Student: The target is the toxin HicA from Bacillota: MGRDEKLYEKIKNNPKSVTFEEIDRLLVNVAGFTKRNGSRASHFFYKHEKLKDINGFVNIPYAKPIKSIYIKKAIKAFEEVMGL

The starting design is a 93-residue minibinder: SGYKAVAYEFLARFTGSVEDSMRDIDSLVRVLRKRGFTPEESIDAVQIYFRISIMALEDMGVSKKELDKLYVHYDRVMAELEREAEAEEAAAQ

Computed backbone of the complex, before any changes:
Amino acid sequence: MGRDEKLYEKIKNNPKSVTFEEIDRLLVNVAGFTKRNGSRASHFFYKHEKLKDINGFVNIPYAKPIKSIYIKKAIKAFEEVMGL
Amino acid sequence: SGYKAVAYEFLARFTGSVEDSMRDIDSLVRVLRKRGFTPEESIDAVQIYFRISIMALEDMGVSKKELDKLYVHYDRVMAELEREAEAEEAAAQ
């Protein structure tokens, strides 16, 4: 199992213990999302051309750790993009 | 899903005003609760409204100071919904 697959499995199986750096790496580096900062630094919007939802963005409010409700939403978007 | 439709109904009446969008978020939450949607569903609906409305306001050239009012209000509403969602999750375990 490669590093990218281990990261995905770690996050999917442990959504309450995910740091911003981990979910950011999964979305940007593994799945190729583009990150767009909102006008406030604590809000990060992630976009991918393969998301089918109209104006499909993943919004992740910064926290330590990231609240699991947003991790679960981000994982659904990741799976859609990756065809999983 | 019914909660997404509620968010889009509010967006159809979007005025291009920060103050109106702050009120729309409040009204959206009240309608979702009255119709029995969960806190998690309400978070999704409010995120849809906020994402589209904030982008539209930015495109219209609304100042950073005015946009910050909407961000602060949105964060306050989301914090309350997040606490409710966490409480429901804990009660289910």

How does it sit on the target?

Tutor: Every structure and outcome here is computed, and nothing is measured. The binder's third helix lies against target Phe45, Phe57 and Tyr70, with salt bridges to Arg36 and Lys73. Its fourth helix meets target Arg40, His43, Asn59 and Tyr70, and pairs with Lys67 and Lys72.

Student: Binder Arg51, in the third helix, rests on target Phe57 and hydrogen-bonds to the backbone there and at Asn55. Is asparagine in its place deleterious to binding?

Tutor: No, it is predicted to be advantageous, and this mutant becomes the parent sequence, the base for further swaps. Asn51 nestles against target Phe45, Phe57 and Asn59, hydrogen-bonding to Asn59 and the Phe57 backbone. A short amide seems to suit this partly polar site.

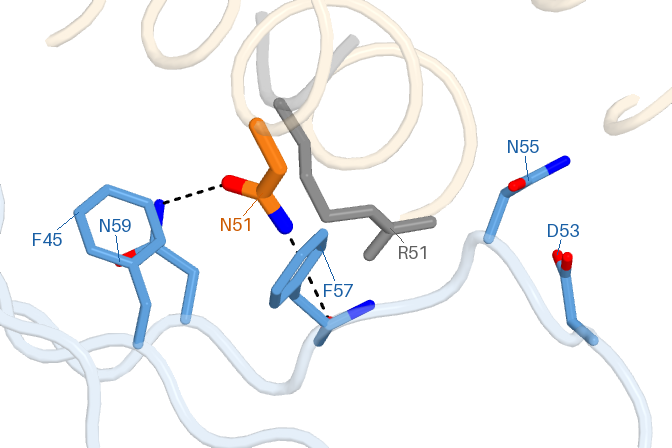
Asparagine (orange) in place of binder Arg51 (gray), with target residues including Phe45, Phe57 and Asn59 in blue. These views use one predicted model apiece and draw its polar contacts as dashes; the description keeps to bonds found in a majority of the models.

Student: In the fourth helix, binder Asp75 hydrogen-bonds to target His43. Does tyrosine in its place raise binding?

Tutor: It doesn't; it lowers predicted binding sharply. Tyr75 still bonds to His43 and leans on target Arg40, but binder Asn51 loses its backbone bond to target Phe57. The bulky ring may shift the fit, or an acid may be preferable beside Arg40.

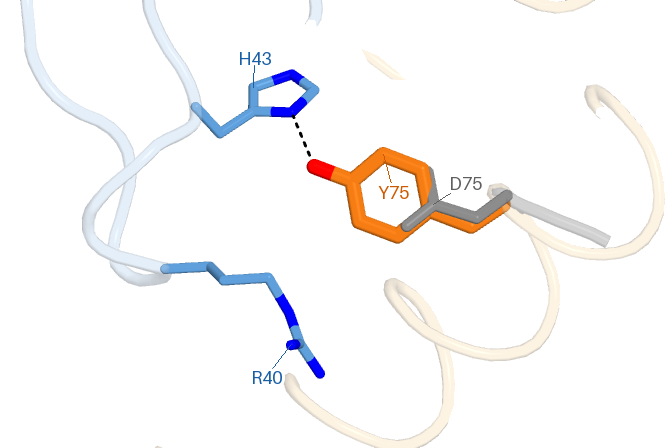
Tyrosine in place of binder Asp75, with target Arg40 and His43.

Student: Binder Glu58 only grazes target Arg36 through Ser39. How would binding shift with alanine in its place?

Tutor: It would probably not shift, by the prediction. Ala58 makes no lasting target contact, and the glutamate seems to contribute little. Neutral swaps, like harmful ones, are not carried forward.

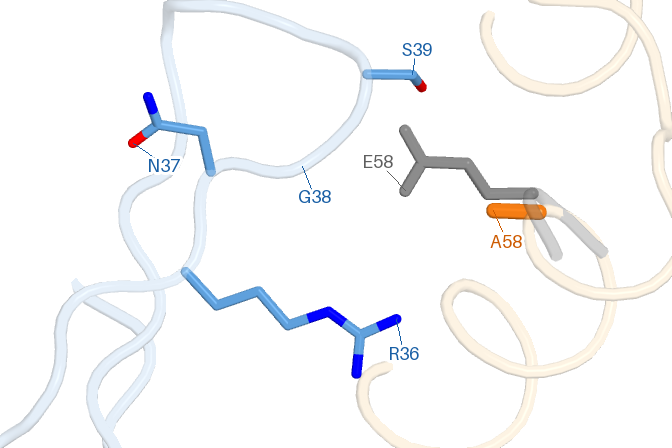
Alanine in place of binder Glu58, with target Arg36, Asn37, Gly38 and Ser39.

Student: Binder Tyr71, in the fourth helix, lies against target Arg40 and His43. Would serine in its place be expected to raise or lower binding?

Tutor: Lower it, most likely. Ser71 hydrogen-bonds to target Ser39 and still touches Arg40, but no longer reaches His43. The new bond apparently cannot replace the ring's broad surface.

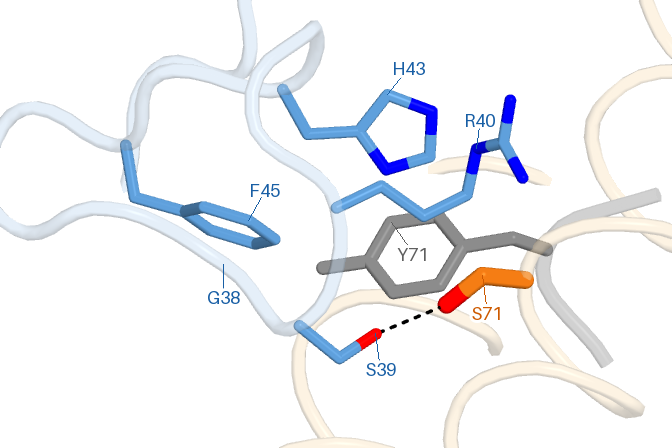
Serine in place of binder Tyr71, with target Ser39, Arg40 and His43.

Student: Binder Val72 just brushes target Arg40. Is the mutant with isoleucine in its place a tighter or a looser binder?

Tutor: Neither; predicted affinity about matches the parent sequence. Ile72 also only skims Arg40, so a slightly larger hydrocarbon seems to offer that charged side chain nothing.

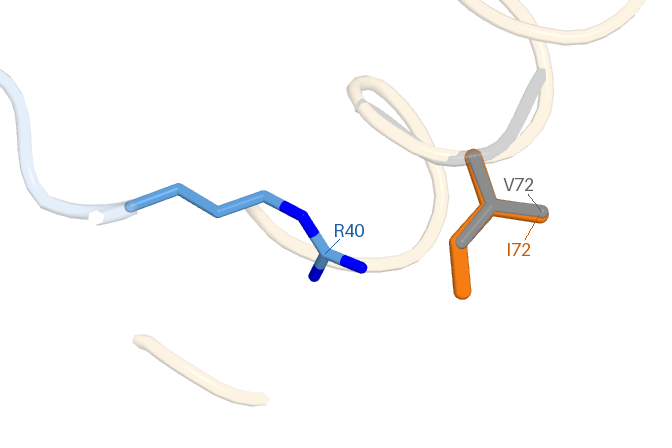
Isoleucine in place of binder Val72, with target Arg40.

Student: Binder Met78 sits against target Tyr70. Up, down or flat: binding with glutamine in its place?

Tutor: Flat, as modelled. Gln78 hardly reaches the ring, but binder Ile43 now meets it, which may compensate.

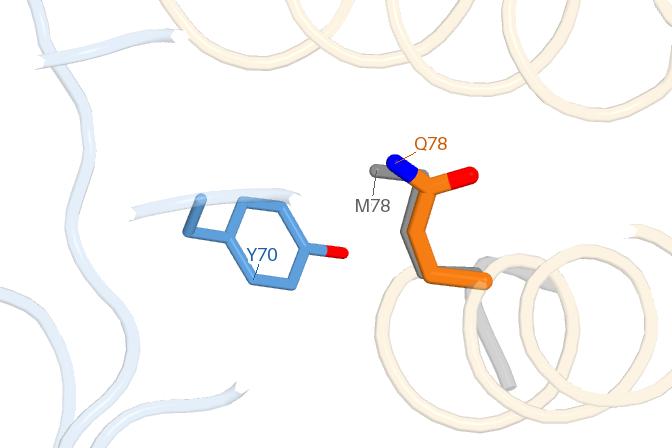
Glutamine in place of binder Met78, with target Tyr70.

Student: Binder Asp44, in the third helix, forms a salt bridge with target Lys73. Is leucine in its place deleterious?

Tutor: Yes, it is predicted to be. Leu44 touches Lys73 but cannot pair with its charge, which probably explains the loss.

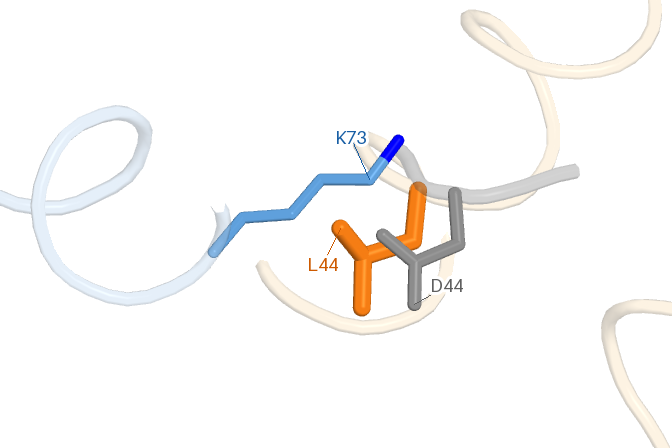
Leucine in place of binder Asp44, with target Lys73.

Student: Binder Asn51 hydrogen-bonds to target Asn59 and the Phe57 backbone. Say whether methionine in its place raises binding.

Tutor: It doesn't; computed binding falls. Met51 keeps contact with target Phe45, Phe57 and Asn59 but makes neither bond, suggesting that filling the space is not enough.

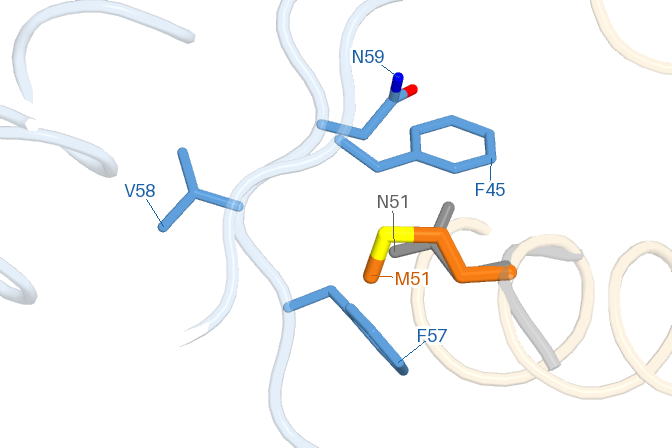
Methionine in place of binder Asn51, with target Phe45, Phe57 and Asn59.

Student: One helical turn along, binder Met55 touches target Arg36, Phe45 and Phe57. How would binding shift with phenylalanine in its place?

Tutor: It is predicted to strengthen greatly, and Phe55 joins Asn51 in the parent sequence. The ring keeps those neighbours and also reaches target Gly38. A rigid, flat side chain probably fits this aromatic patch better than flexible methionine does.

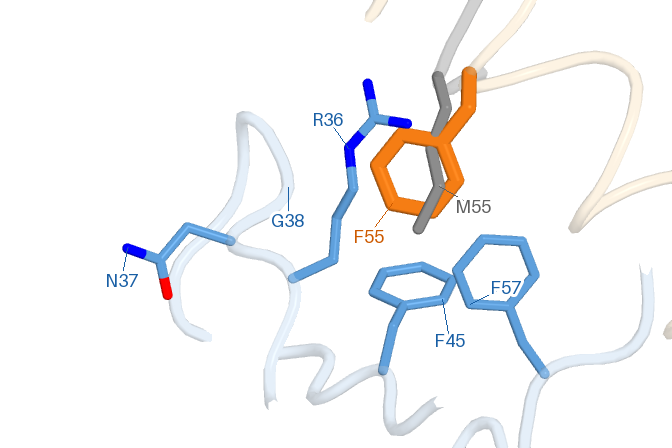
Phenylalanine in place of binder Met55, with target Arg36, Gly38, Phe45 and Phe57.

Student: In this parent sequence, Asn51 still bonds to target Asn59 and the Phe57 backbone. Would isoleucine in its place raise or lower binding?

Tutor: Lower it, the prediction says. Ile51 touches target Phe45, Phe57 and Asn59 without hydrogen-bonding, and binder Phe55 slips off target Gly38. As with methionine, the missing amide is the likely cost.

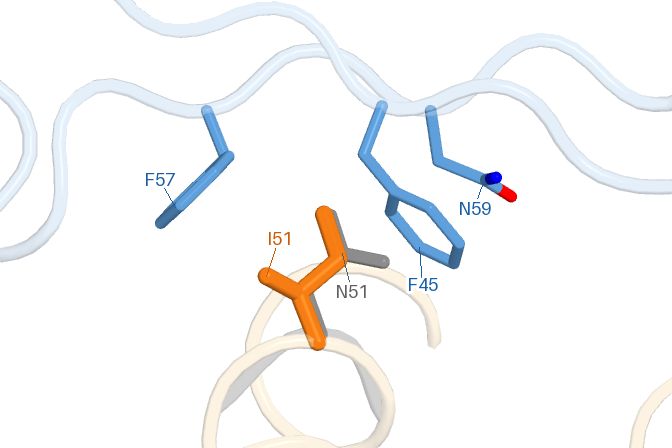
Isoleucine in place of binder Asn51, with target Phe45, Phe57 and Asn59.

Student: And with arginine back in place of binder Asn51, amid those same target residues, is the mutant tighter or looser?

Tutor: Far looser, as modelled. Arg51 bonds to the backbone of target Asn55 but gives up the asparagine's hydrogen bonds, and binder Phe55 loses touch with target Phe57. The long side chain may disturb its neighbour's seating.

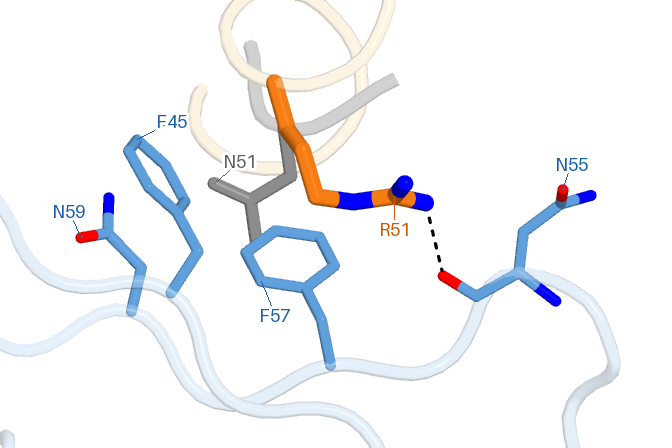
Arginine in place of binder Asn51, with target Phe45, Asn55, Phe57 and Asn59.

Student: Binder Tyr71 still rests against target Arg40 and His43. Up, down or flat: binding with lysine in its place?

Tutor: Down steeply, in the prediction. Lys71 loses both contacts and merely grazes target Ser39. Besides lacking a ring, it brings positive charge near Arg40, which may repel it.

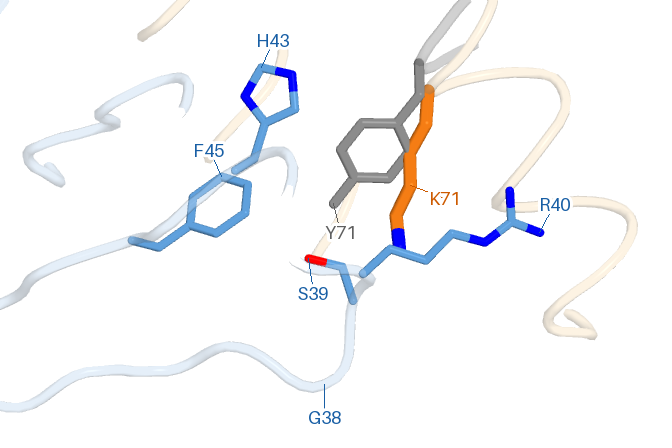
Lysine in place of binder Tyr71, with target Ser39, Arg40 and His43.

Student: In the first helix, binder Tyr8 hydrogen-bonds to target Asp53. Is isoleucine in its place deleterious?

Tutor: No, it is predicted to be neutral. Ile8 settles against target Ile54, while binder Lys4 pairs with target Asp53. The new contacts may offset the lost bond.

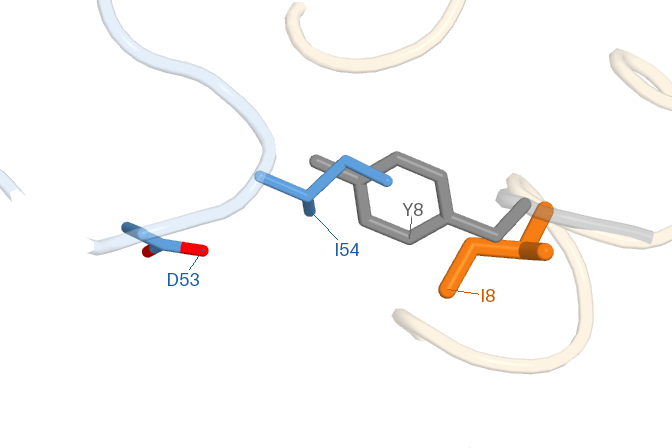
Isoleucine in place of binder Tyr8, with target Asp53 and Ile54.

Student: Does histidine in place of binder Tyr71, the ring against target Arg40 and His43, raise binding?

Tutor: It doesn't; modelled binding drops a long way. Yet His71 touches both residues and adds a hydrogen bond to His43, so the contacts don't explain the drop. Taken with serine and lysine, it suggests a preference for tyrosine's larger ring.

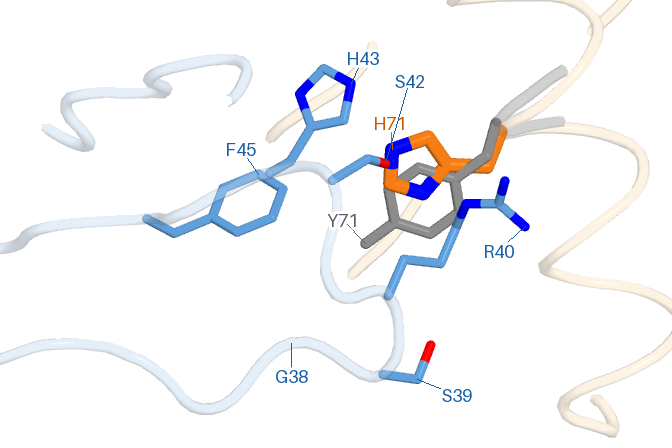
Histidine in place of binder Tyr71, with target Arg40, His43 and Phe45.

Student: Near the binder's C-terminus, Glu89 forms a salt bridge with target Lys16. How would binding shift with tryptophan in its place?

Tutor: It would be expected to weaken. Trp89 finds target Ile69, but that nonpolar contact seems a poor trade for the charge pair.

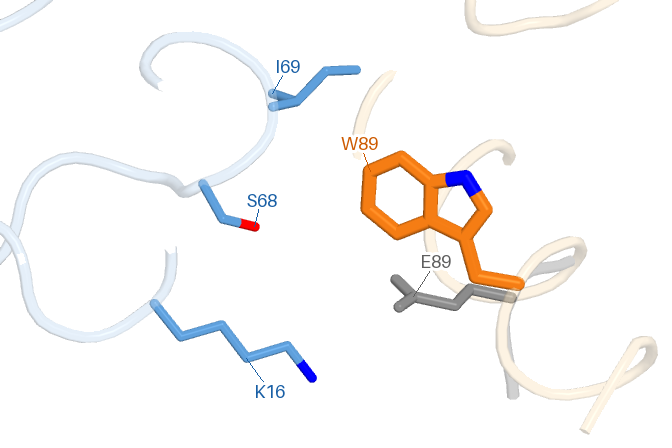
Tryptophan in place of binder Glu89, with target Lys16, Ser68 and Ile69.

Student: Binder Glu82 lies against target Lys67 and Tyr70, hydrogen-bonding to the latter. Would methionine in its place raise or lower binding?

Tutor: Lower it greatly, by the prediction. Met82 touches both and target Ile69 too, but the hydrogen bond goes, as does the salt bridge from binder Glu86 to target Lys67. This spot probably needs the carboxylate more than extra nonpolar surface.

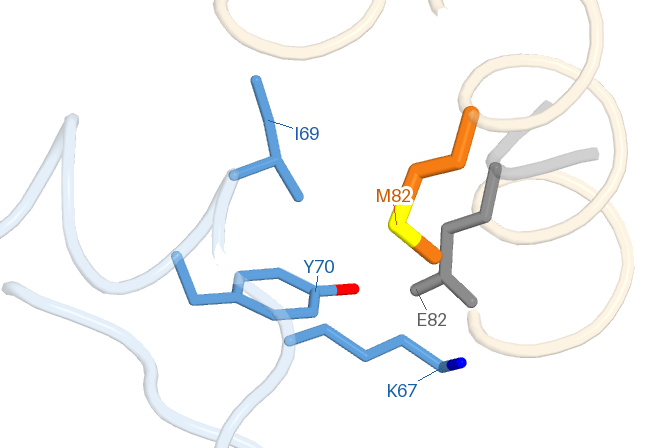
Methionine in place of binder Glu82, with target Lys67, Ile69 and Tyr70.

Student: With tryptophan in place of binder Asp44, the salt-bridge partner of target Lys73, is the mutant tighter or looser?

Tutor: Looser, as computed. Trp44 spreads over target Ile69, Tyr70 and Lys73, but like leucine it forfeits the salt bridge. Charge appears to matter more than bulk here.

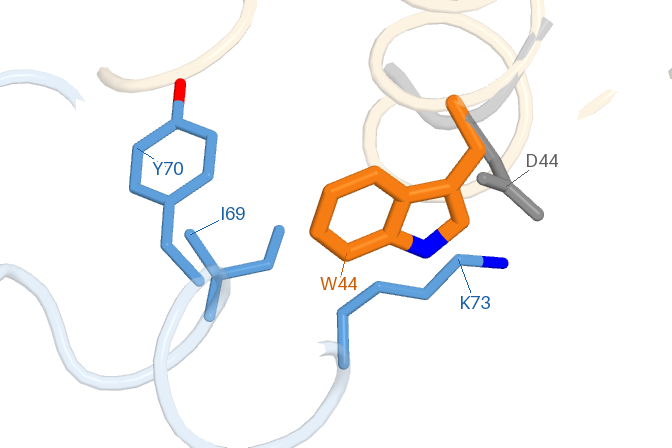
Tryptophan in place of binder Asp44, with target Ile69, Tyr70 and Lys73.

Student: Binder Val72 still makes only glancing contact with target Arg40. Up, down or flat: binding with aspartate in its place?

Tutor: Up, in the prediction, and the swap enters the parent sequence. Asp72 forms a salt bridge with Arg40, binder Asp75 gains one too, and binder Asp68 adds a backbone hydrogen bond to the same arginine. Since isoleucine changes little here, the negative charge is the likely cause.

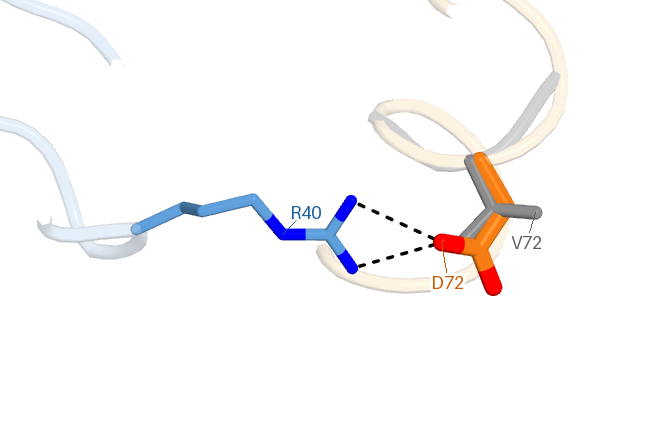
Aspartate in place of binder Val72, with target Arg40.

Student: Which design comes out best overall?

Tutor: The one with asparagine in place of Arg51, phenylalanine in place of Met55 and aspartate in place of Val72. It is predicted to bind far better than the starting design, and its interface is modelled with confidence.

Its sequence is: SGYKAVAYEFLARFTGSVEDSMRDIDSLVRVLRKRGFTPEESIDAVQIYFNISIFALEDMGVSKKELDKLYDHYDRVMAELEREAEAEEAAAQ

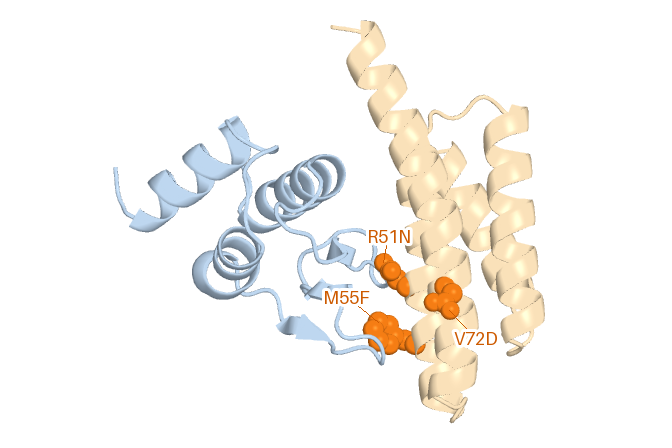
The whole final complex, with the target pale blue, the binder pale orange, and binder Asn51, Phe55 and Asp72 as orange spheres.

Student: So what does this target want from a binder?

Tutor: On the binder's third helix, the predictions favor phenylalanine at 55, over target Phe45 and Phe57, beside a short amide at 51 that can hydrogen-bond to target Asn59. On the fourth, they favor tyrosine at 71, against target Arg40 and His43. Around these they favor acids facing the target's basic residues: binder Asp72 and Asp75 at Arg40, Asp44 at Lys73, Glu89 at Lys16, and Glu82 beside Lys67, where it also bonds to target Tyr70.

Binder positions 8, 58 and 78 look more forgiving, though each is judged on a single swap. The predictions disfavor trading those acids for hydrophobic or aromatic side chains, even ones that touch more of the target, as well as nonpolar residues or arginine at 51, and serine, lysine or histidine at 71.